# Mutating a minibinder against a BON domain-containing protein

A tryptophan on a loop near the target's C-terminus was the most distinctive residue of the site, with several binder side chains gathered around its ring. The target was a BON domain-containing protein from Acidobacteriota, and the binder was a helical miniprotein of 92 residues.

Target sequence: MSRICRRLSYVFVGLSLALALSAGTWAEQPISPKAQQRLEREVRHELIMLPFYGVFDHLAFQVSGYDVVLTGQVTRPTLRSDAEQVVKRVEGVEQVTNNVEVLPLSPHDDRIRRAVYRAIYSETALQRYALQAVPPIHIIVNGGHVTLEGVVSNAAEMHLANMQAQQVAGVFSVTRSCFKTWYKPLILL

Starting binder sequence: MNKVYDLSKLQDLYAVARFAQKYTNMSQEELVDLFEEFFENGNFLTMYQALKEKLGLSESQAKEVLKYIKDNFYDDEEDDEEFKELLKLISQ

The two are predicted to dock like this:
């Protein structure tokens, strides 16, 4: 649908608002920008405090009104359930949709996780990242397919990580996902 | 449109915020919001100015925050213009 629908949406919202003033304002449950910012901040805080989030896991969230959608891939079922639980405790959250996937139990994939971790973080140019509690290049492995997720300082580091992961025995593919430098949005403008 | 928040990116913002808390009484969450704004919409010069003007950091304290970012998120051999600006700010 085109951007022109925004003006038509205001007309629909106006008509609904007139009816809502009489009866149903709460049925649309519009969130104020301030309330959404508070929910985003509190959900963010609860998720960052999860104790088992690690380099082999990926979590993301989105706030839509008073509802929260969780996505990602995790190695532990308890991380999936804990993420939902902590978000549900945030004041004002109404619904939590948990689309987080638990990666299959696989000793093969576990060996690949460890080998890819060593291949990436033993490189001199990347070693400083391993000093963080949770290194920034996350390694998601499913059926020998590796996805590298996260943010690094430059494209050369991403290419190096990709090359190191590809050389690990048993790796069928390496895909880069969501790799943007979080410090460079203005350079692209 | 609703923004998607990625925990891997957020971990980096939280690390910078925790370091900056050495020099300011702002909450960790306020600092994460501030640094996210600068990385989304600003540059290192505007960050440096805000560290001094909004957070009240001394020139040396603001440089320590910028140095932390450089040491943990950049390679010394980068030829990026924004990285070169960062180096100039720290060396002044």
């Amino acid at each position: 649908m085109s951007r022109i629908c925004r003006r038509l949406s205001y007309v629909f919202v106006g008509l609904s608002l007139a009816l809502a003033l009489s009866a149903g304002t709460w049925a649309e449950q519009p969130i104020s920008p301030k309330a959404q910012q508070r929910l985003e901040r509190e959900v963010r805080h609860e998720l960052i405090m999860l104790p088992f989030y690690g380099v082999f896991d990926h979590l993301a969230f989105q706030v839509s009104g008073y509802d929260v959608v969780l996505t990602g891939q995790v190695t532990r079922p308890t991380l999936r359930s804990d993420a939902e639980q902590v978000v549900k405790r945030v004041e004002g959250v109404e619904q939590v949709t948990n689309n987080v996937e638990v990666l299959p139990l696989s000793p093969h994939d576990d060996r690949i996780r460890r080998a890819v971790y060593r291949a990436i973080y033993s490189e001199t140019a990347l070693q400083r990242y391993a000093l963080q509690a949770v290194p920034p290049i996350h390694i998601i492995v499913n059926g020998g397919h590796v996805t590298l997720e996260g943010v690094v300082s430059n494209a050369a580091e991403m290419h190096l990580a990709n090359m190191q992961a590809q050389q690990v025995a048993g790796v069928f593919s390496v895909t880069r996902s969501c790799f943007k430098t979080w410090y460079k949005p203005l350079i692209l403008l | 449109m609703n923004k998607v928040y990625d925990l891997s990116k957020l971990q980096d913002l939280y690390a910078v915020a925790r370091f900056a808390q050495k020099y300011t009484n702002m909450s960790q969450e306020e600092l994460v919001d501030l640094f996210e704004e600068f990385f989304e919409n600003g540059n290192f010069l505007t960050m440096y100015q805000a560290l001094k003007e909004k957070l009240g950091l001394s020139e040396s304290q603001a440089k320590e925050v910028l140095k932390y970012i450089k040491d943990n998120f950049y390679d010394d051999e980068e030829d990026d213009e924004e990285f070169k600006e960062l180096l100039k700010l720290i060396s002044q």

All structures and binding outcomes here came from computational prediction, and none was measured. Each mutant was built from and compared with the template, meaning the best design up to that point. Mutations always refer to the binder.

## L7D, K9W and D33Y

The L7D, K9W and D33Y substitutions sharply reduced predicted affinity. In the template's first helix, L7 lay against target L47, Y53 and L59, and K9 against target V151 and W182. In helix 2, D33 formed salt bridges with target R41 and R44. The mutant could not be placed reliably, so its contacts were unknown. Putting a charge in a nonpolar patch and removing salt bridges were both plausible costs.

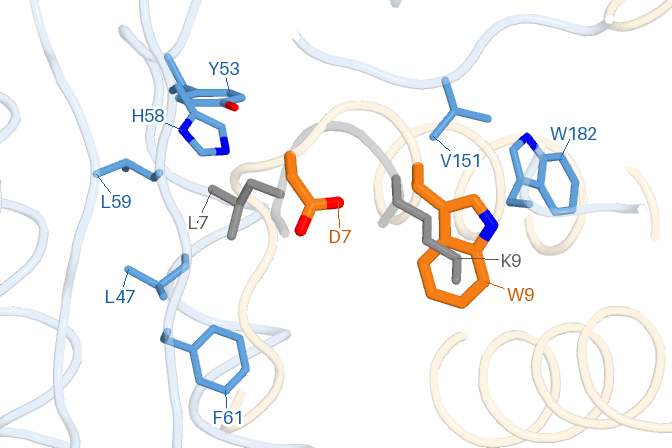
L7D and K9W overlaid on the template's pose near target L47, Y53, L59, V151 and W182, with old side chains gray, new ones orange and target residues blue. Each close-up shows one of several predicted models, with close polar atoms joined by dashes; the text goes by what most predictions agree on, which may be fewer bonds.

## Y14F, Y74H and D80P

The Y14F, Y74H and D80P mutant was predicted to bind far less strongly than the template. Y14 in helix 1 had hydrogen-bonded to target R44, loop residue Y74 had rested on target Y183, and D80 in helix 5 had only grazed the target. Phenylalanine lacks tyrosine's hydroxyl, histidine offers a smaller ring, and proline can disturb a helix. With no dependable model of the complex, these explanations could not be separated.

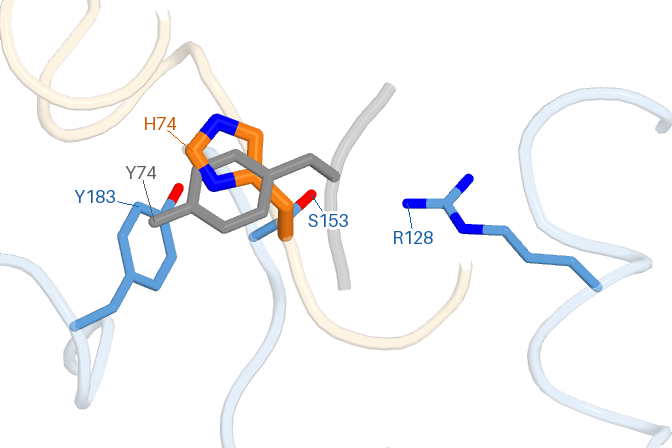
Y74H overlaid on the template's pose beside target R128, S153 and Y183.

## N2G and E29D

When N2G and E29D were modeled, the complex was stabilized. In the N-terminal loop, G2 gave up asparagine's packing against target Q62 to S64, kept the backbone hydrogen bond to Q62 and added one with target V63. Glycine's flexibility may have let the chain settle against this strand. In helix 2, the shorter D29 lost contact with target R41 but retained the salt bridge to R44 and the hydrogen bond to H45. This mutant became the template.

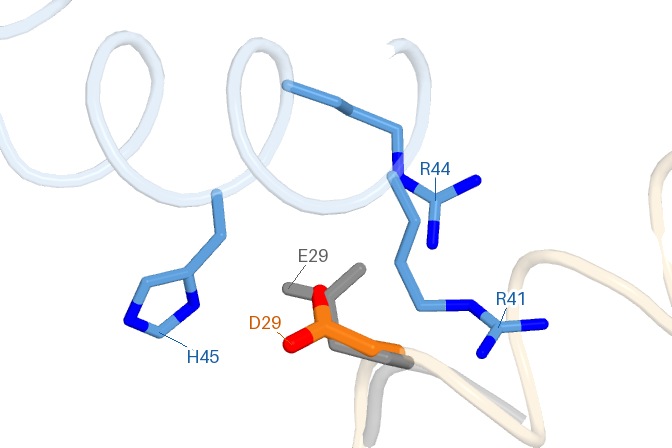
E29D beside target R41, R44 and H45.

## Y5V, L13M and N43V

The Y5V, L13M and N43V substitutions reduced predicted affinity. Loop residue Y5 had reached both E40 and F61 of the target. Valine kept the backbone pairing and packing with F61 but lost the hydrogen bond to E40. In helix 1, M13 did not maintain leucine's contact with target W182, while V43, in a loop, only brushed target L186 and I187. Either loss could have contributed.

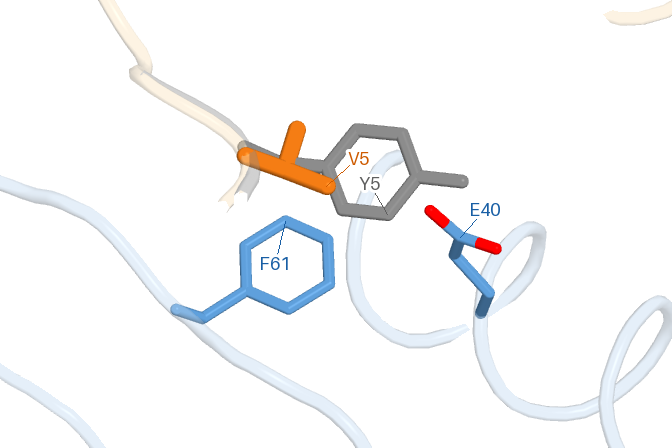
Y5V beside target E40 and F61.

## L34F

The L34F mutant was predicted to bind more strongly than the template. Neither side chain at this helix 2 position made lasting contact with the target, but the pose shifted. Binder D75 gained a backbone hydrogen bond with target S153 and no longer sat near the like-charged E157, while binder D79 formed a salt bridge with target K184. The larger ring probably acted indirectly, through the binder's own packing. F34 was carried forward.

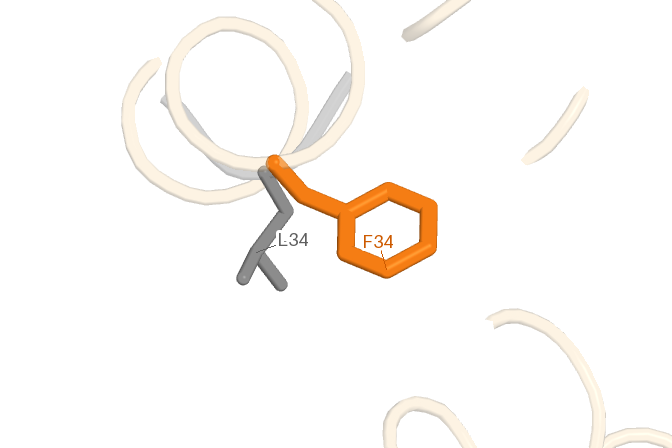
L34F, with no target residue close enough to be drawn.

## F38E and Y74P

Modeling F38E and Y74P gave a destabilized complex. E38 in helix 2 lost phenylalanine's faint contact with target Y183. P74 still touched Y183 but lost tyrosine's hydrogen bond to its backbone and the contact with target P185. The pose moved, and the links to target S153 and K184 disappeared. Proline may have constrained the loop in a shape that fitted less well.

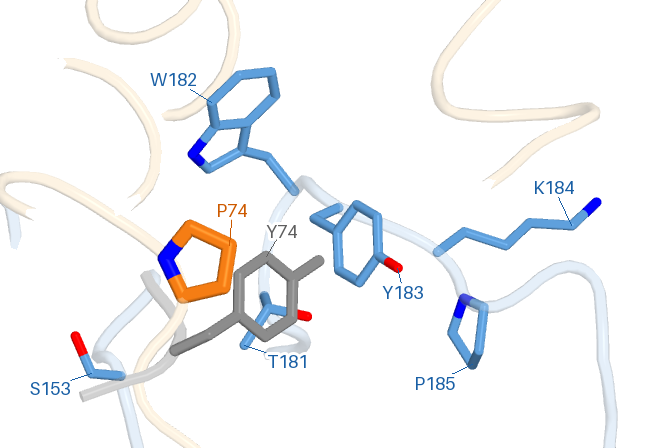
Y74P beside target W182, Y183, K184 and P185.

## S8A, D12Q, F38E and F39M

Together, S8A, D12Q, F38E and F39M enhanced predicted affinity. In helix 1, A8 traded serine's contact with target H138 for a backbone hydrogen bond to target Y53. Where D12 had simply rested on target W182, the longer, neutral Q12 hydrogen-bonded to it and reached V151. In helix 2, M39 preserved the contacts with target W182 and Y183, and E38 remained peripheral.

Binder D6 also gained a salt bridge to target K180, and binder K9 a hydrogen bond to the W182 backbone. A closer fit of helix 1 may have explained the gain, though no mutation was isolated. All four entered the template.

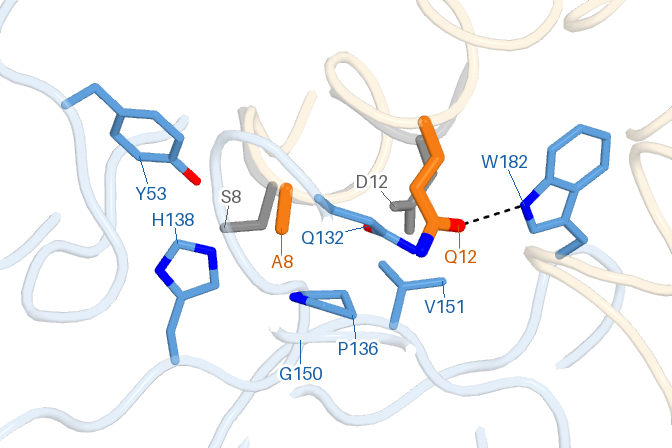
S8A and D12Q among target Y53, H138, V151 and W182.

## D29H

The D29H mutant was expected to bind less strongly than the template. Aspartate had formed a salt bridge with target R44 and a hydrogen bond with H45, whereas histidine only skimmed both. Binder Y14 also lost its hydrogen bond to R44, and the new links from binder D6 and K9 disappeared. Since glutamate and aspartate had both engaged this basic patch, the missing negative charge was the likely cause.

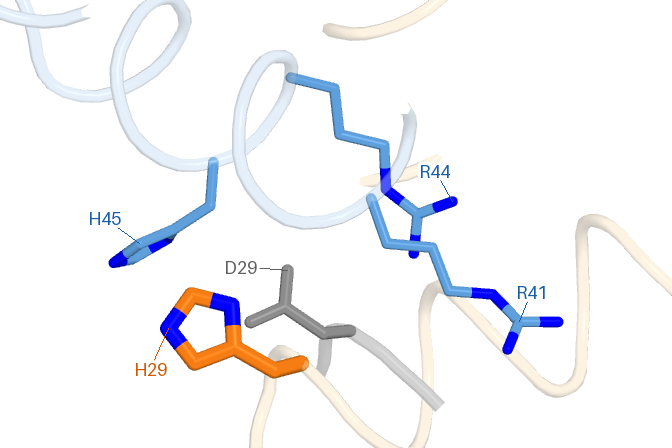
D29H beside target R41, R44 and H45.

## Y5V, N72I and Y74N

When Y5V, N72I and Y74N were modeled, the complex was destabilized. V5 again failed to reach target E40, and position 72 in helix 4 stayed marginal. Y74 had covered target T181, W182 and Y183 and made a backbone hydrogen bond to S153, but the smaller asparagine made only glancing contacts. The loss of either tyrosine's reach could have accounted for the result.

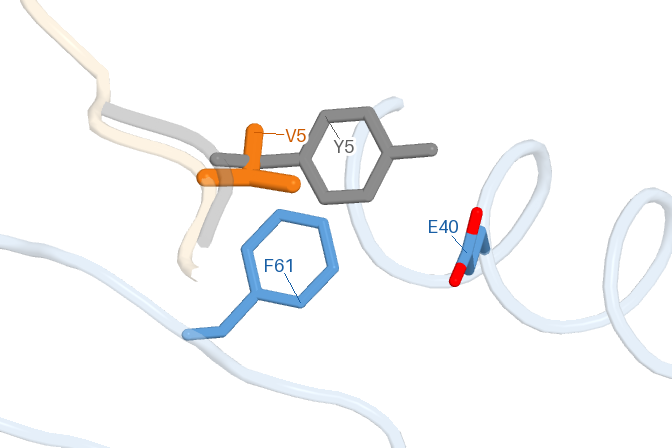
Y5V with target E40 and F61.

## A8L, E30V and E38R

The A8L, E30V and E38R substitutions greatly reduced predicted affinity. L8 pressed against target H58, H138 and E149 and lost the backbone hydrogen bond to Y53, while binder K9 lost contact with target V151. V30 and R38, both in helix 2, gave up contacts that had been faint. Leucine may have been too bulky for a polar spot that accepted serine and alanine, although removing two acids could also have mattered against this arginine-bearing site.

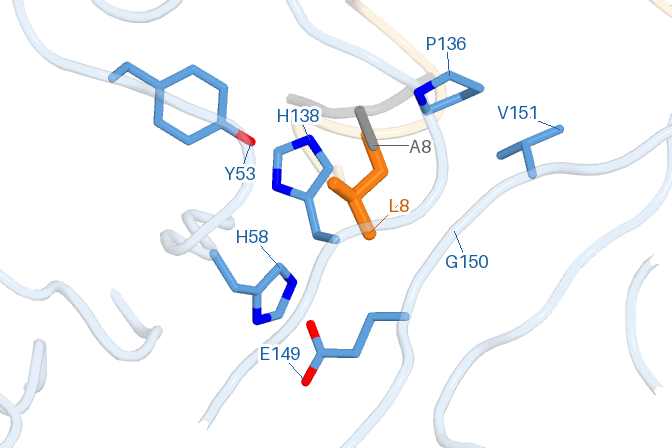
A8L among target Y53, H58, H138 and E149.

## D33N, M39L and F73M

Predicted binding of the D33N, M39L and F73M mutant was weaker than the template's. N33 hydrogen-bonded to target R41 and R44 but, being neutral, could not form aspartate's salt bridges. L39 kept target W182 and lost Y183. In helix 4, M73 also kept W182 but lost a backbone hydrogen bond to target S153. Weaker charge pairing and a looser fit near the tryptophan were both possible causes.

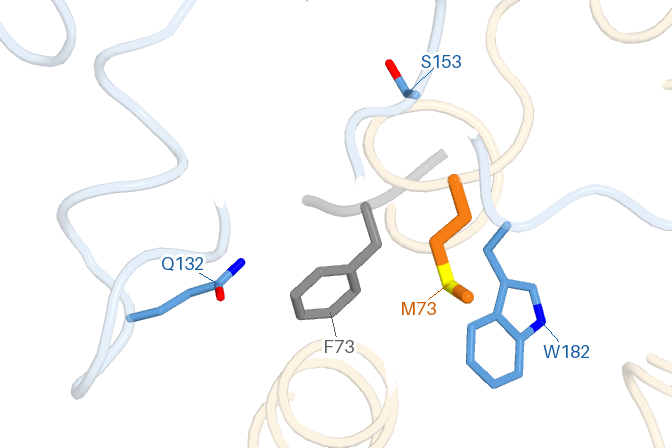
F73M near target Q132, S153 and W182.

## K9L, D29Y, Y74L and D79Y

With K9L, D29Y, Y74L and D79Y, the modeled complex was less stable. L9 retained target V151 but lost K180 and W182. L74 still touched target W182 and Y183, with its backbone hydrogen bond moving from S153 to R128. The tyrosines at 29 and 79 made packing contacts but gave up the salt bridges to target R44 and K184, respectively. Packing was probably a poor substitute for that charge pairing.

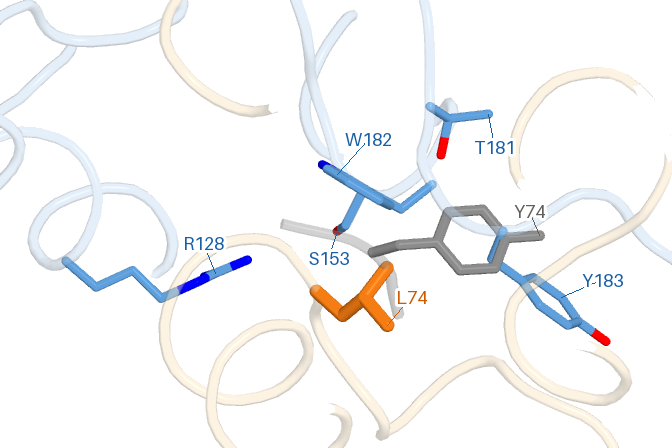
Y74L near target R128, S153, W182 and Y183.

## V4I, E38F, M39F and A50G

The V4I, E38F, M39F and A50G substitutions were about neutral for predicted affinity. I4 lay against target Q62 as valine had, and F39 kept target Y183 but lost W182. Neither F38 nor G50, in helix 3, engaged the target. Elsewhere, binder Q12 lost target V151 while binder F73 gained it, so small changes may have canceled out. The template was retained.

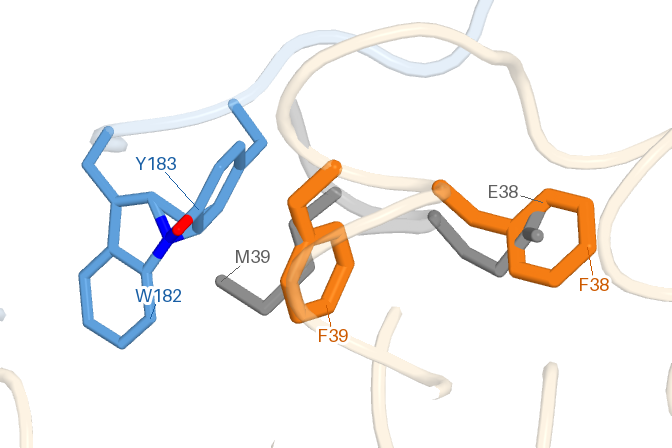
M39F and E38F near target W182 and Y183.

## Q11Y, L13A, I69R and D71L

The Q11Y, L13A, I69R and D71L mutant was predicted to bind less strongly than the template. In helix 1, Y11 kept glutamine's contacts with target I48, Y53 and V134 and added a hydrogen bond to the I48 backbone, but A13 fell short of target W182. In helix 4, R69 still touched W182, and L71 lost a faint contact with target R128. The pose shifted and binder K9 also left W182, suggesting that poorer coverage of the tryptophan outweighed the added bond.

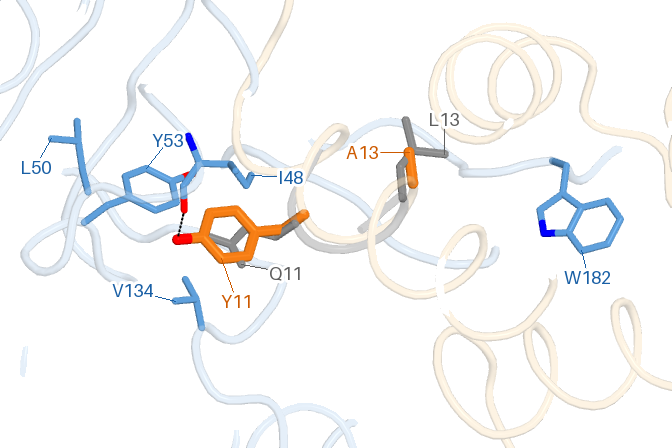
Q11Y and L13A near target I48, Y53, V134 and W182.

## L7D and D79W

When L7D and D79W were modeled, the complex was severely destabilized, and no trustworthy placement emerged. Aspartate again replaced the leucine that had fitted against target L47, Y53 and L59, while tryptophan removed the acid that had paired with target K184. The recurrence of L7D cast suspicion on position 7 without isolating it.

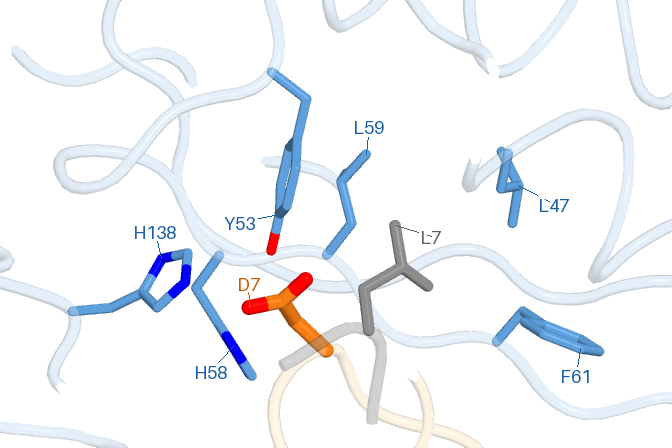
L7D overlaid on the template's pose near target L47, Y53 and L59.

## K9F, E36I and K54E

The K9F, E36I and K54E substitutions enhanced predicted affinity. F9 lay against target V151 and W182, giving up lysine's contact with K180 and its hydrogen bond to the W182 backbone. An aromatic ring plausibly suited this surface, where leucine had missed W182. I36 in helix 2 lost a salt bridge to target R44, and E54 in helix 3 stayed off the interface.

Binder D6 also lost its salt bridge to target K180, so neither bridge appeared essential. The contacts did not settle which mutation drove the gain, and all three were carried forward.

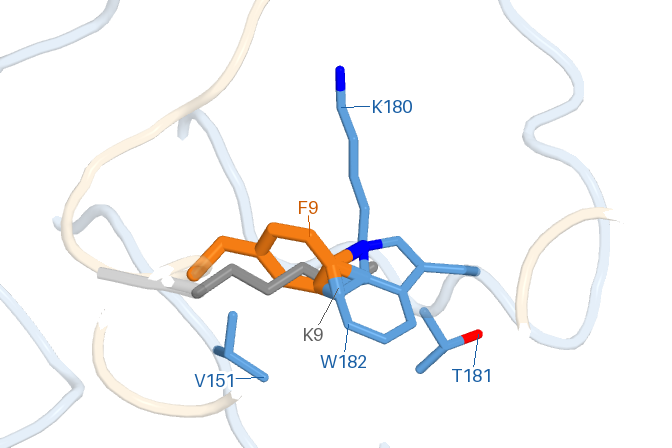
K9F near target V151, K180 and W182.

## L7E

The L7E mutant was predicted to bind far less strongly than the template. Glutamate occupied leucine's place against target L47, Y53 and L59, kept the backbone hydrogen bond with L59 and also touched I48. Farther away, binder F73 lost contact with target W182. The local contacts looked intact, so the likely penalty was burying a charge among nonpolar groups, consistent with both L7D mutants.

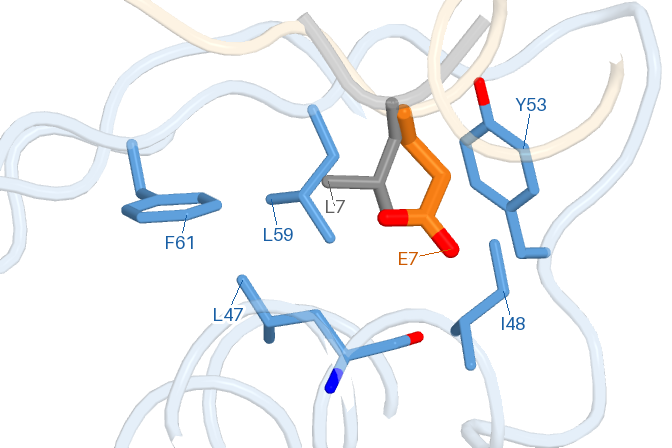
L7E among target L47, I48, Y53 and L59.

## The final design

The best design was the template formed by K9F, E36I and K54E, which also carried N2G, S8A, D12Q, E29D, L34F, F38E and F39M. Its interface was modeled with confidence, and its predicted binding was far better than that of the starting design.

Final binder sequence: MGKVYDLAFLQQLYAVARFAQKYTNMSQDELVDFFIEEMENGNFLTMYQALKEELGLSESQAKEVLKYIKDNFYDDEEDDEEFKELLKLISQ

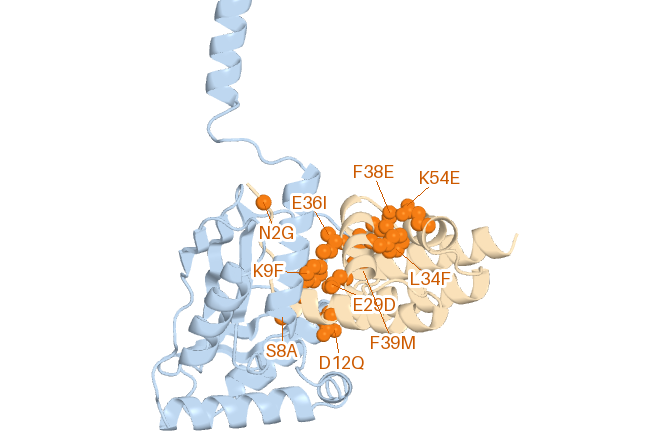
The final complex, with the target pale blue, the binder pale orange and side chains that differ from the start shown as orange spheres.

## What the predictions favored

The clearest preferences came from single mutations. The predictions favored leucine at binder position 7, against target L47, Y53 and L59, and an acid at 29, facing target R44 and H45. They also favored phenylalanine at 34, which lay away from the target.

The remaining preferences came from combined mutations and were less certain. Target W182 was best surrounded by aromatic or nonpolar side chains, supplied by binder F9, L13, M39, F73 and Y74, with Q12 alongside on target V151. Binder D33 and D79 provided acids for target R41, R44 and K184, and binder Y14 hydrogen-bonded to R44. Binder G2, Y5 and L7 paired through their backbones with the target strand from L59 to V63, with Y5 also reaching target E40. Position 8 suited a small residue.

Above all, the predictions argued against an acid at 7. They also disfavored bulk at 8, loss of the acids at 29, 33 and 79, and replacement of Y5, L13 or Y74 with side chains that covered less of the target.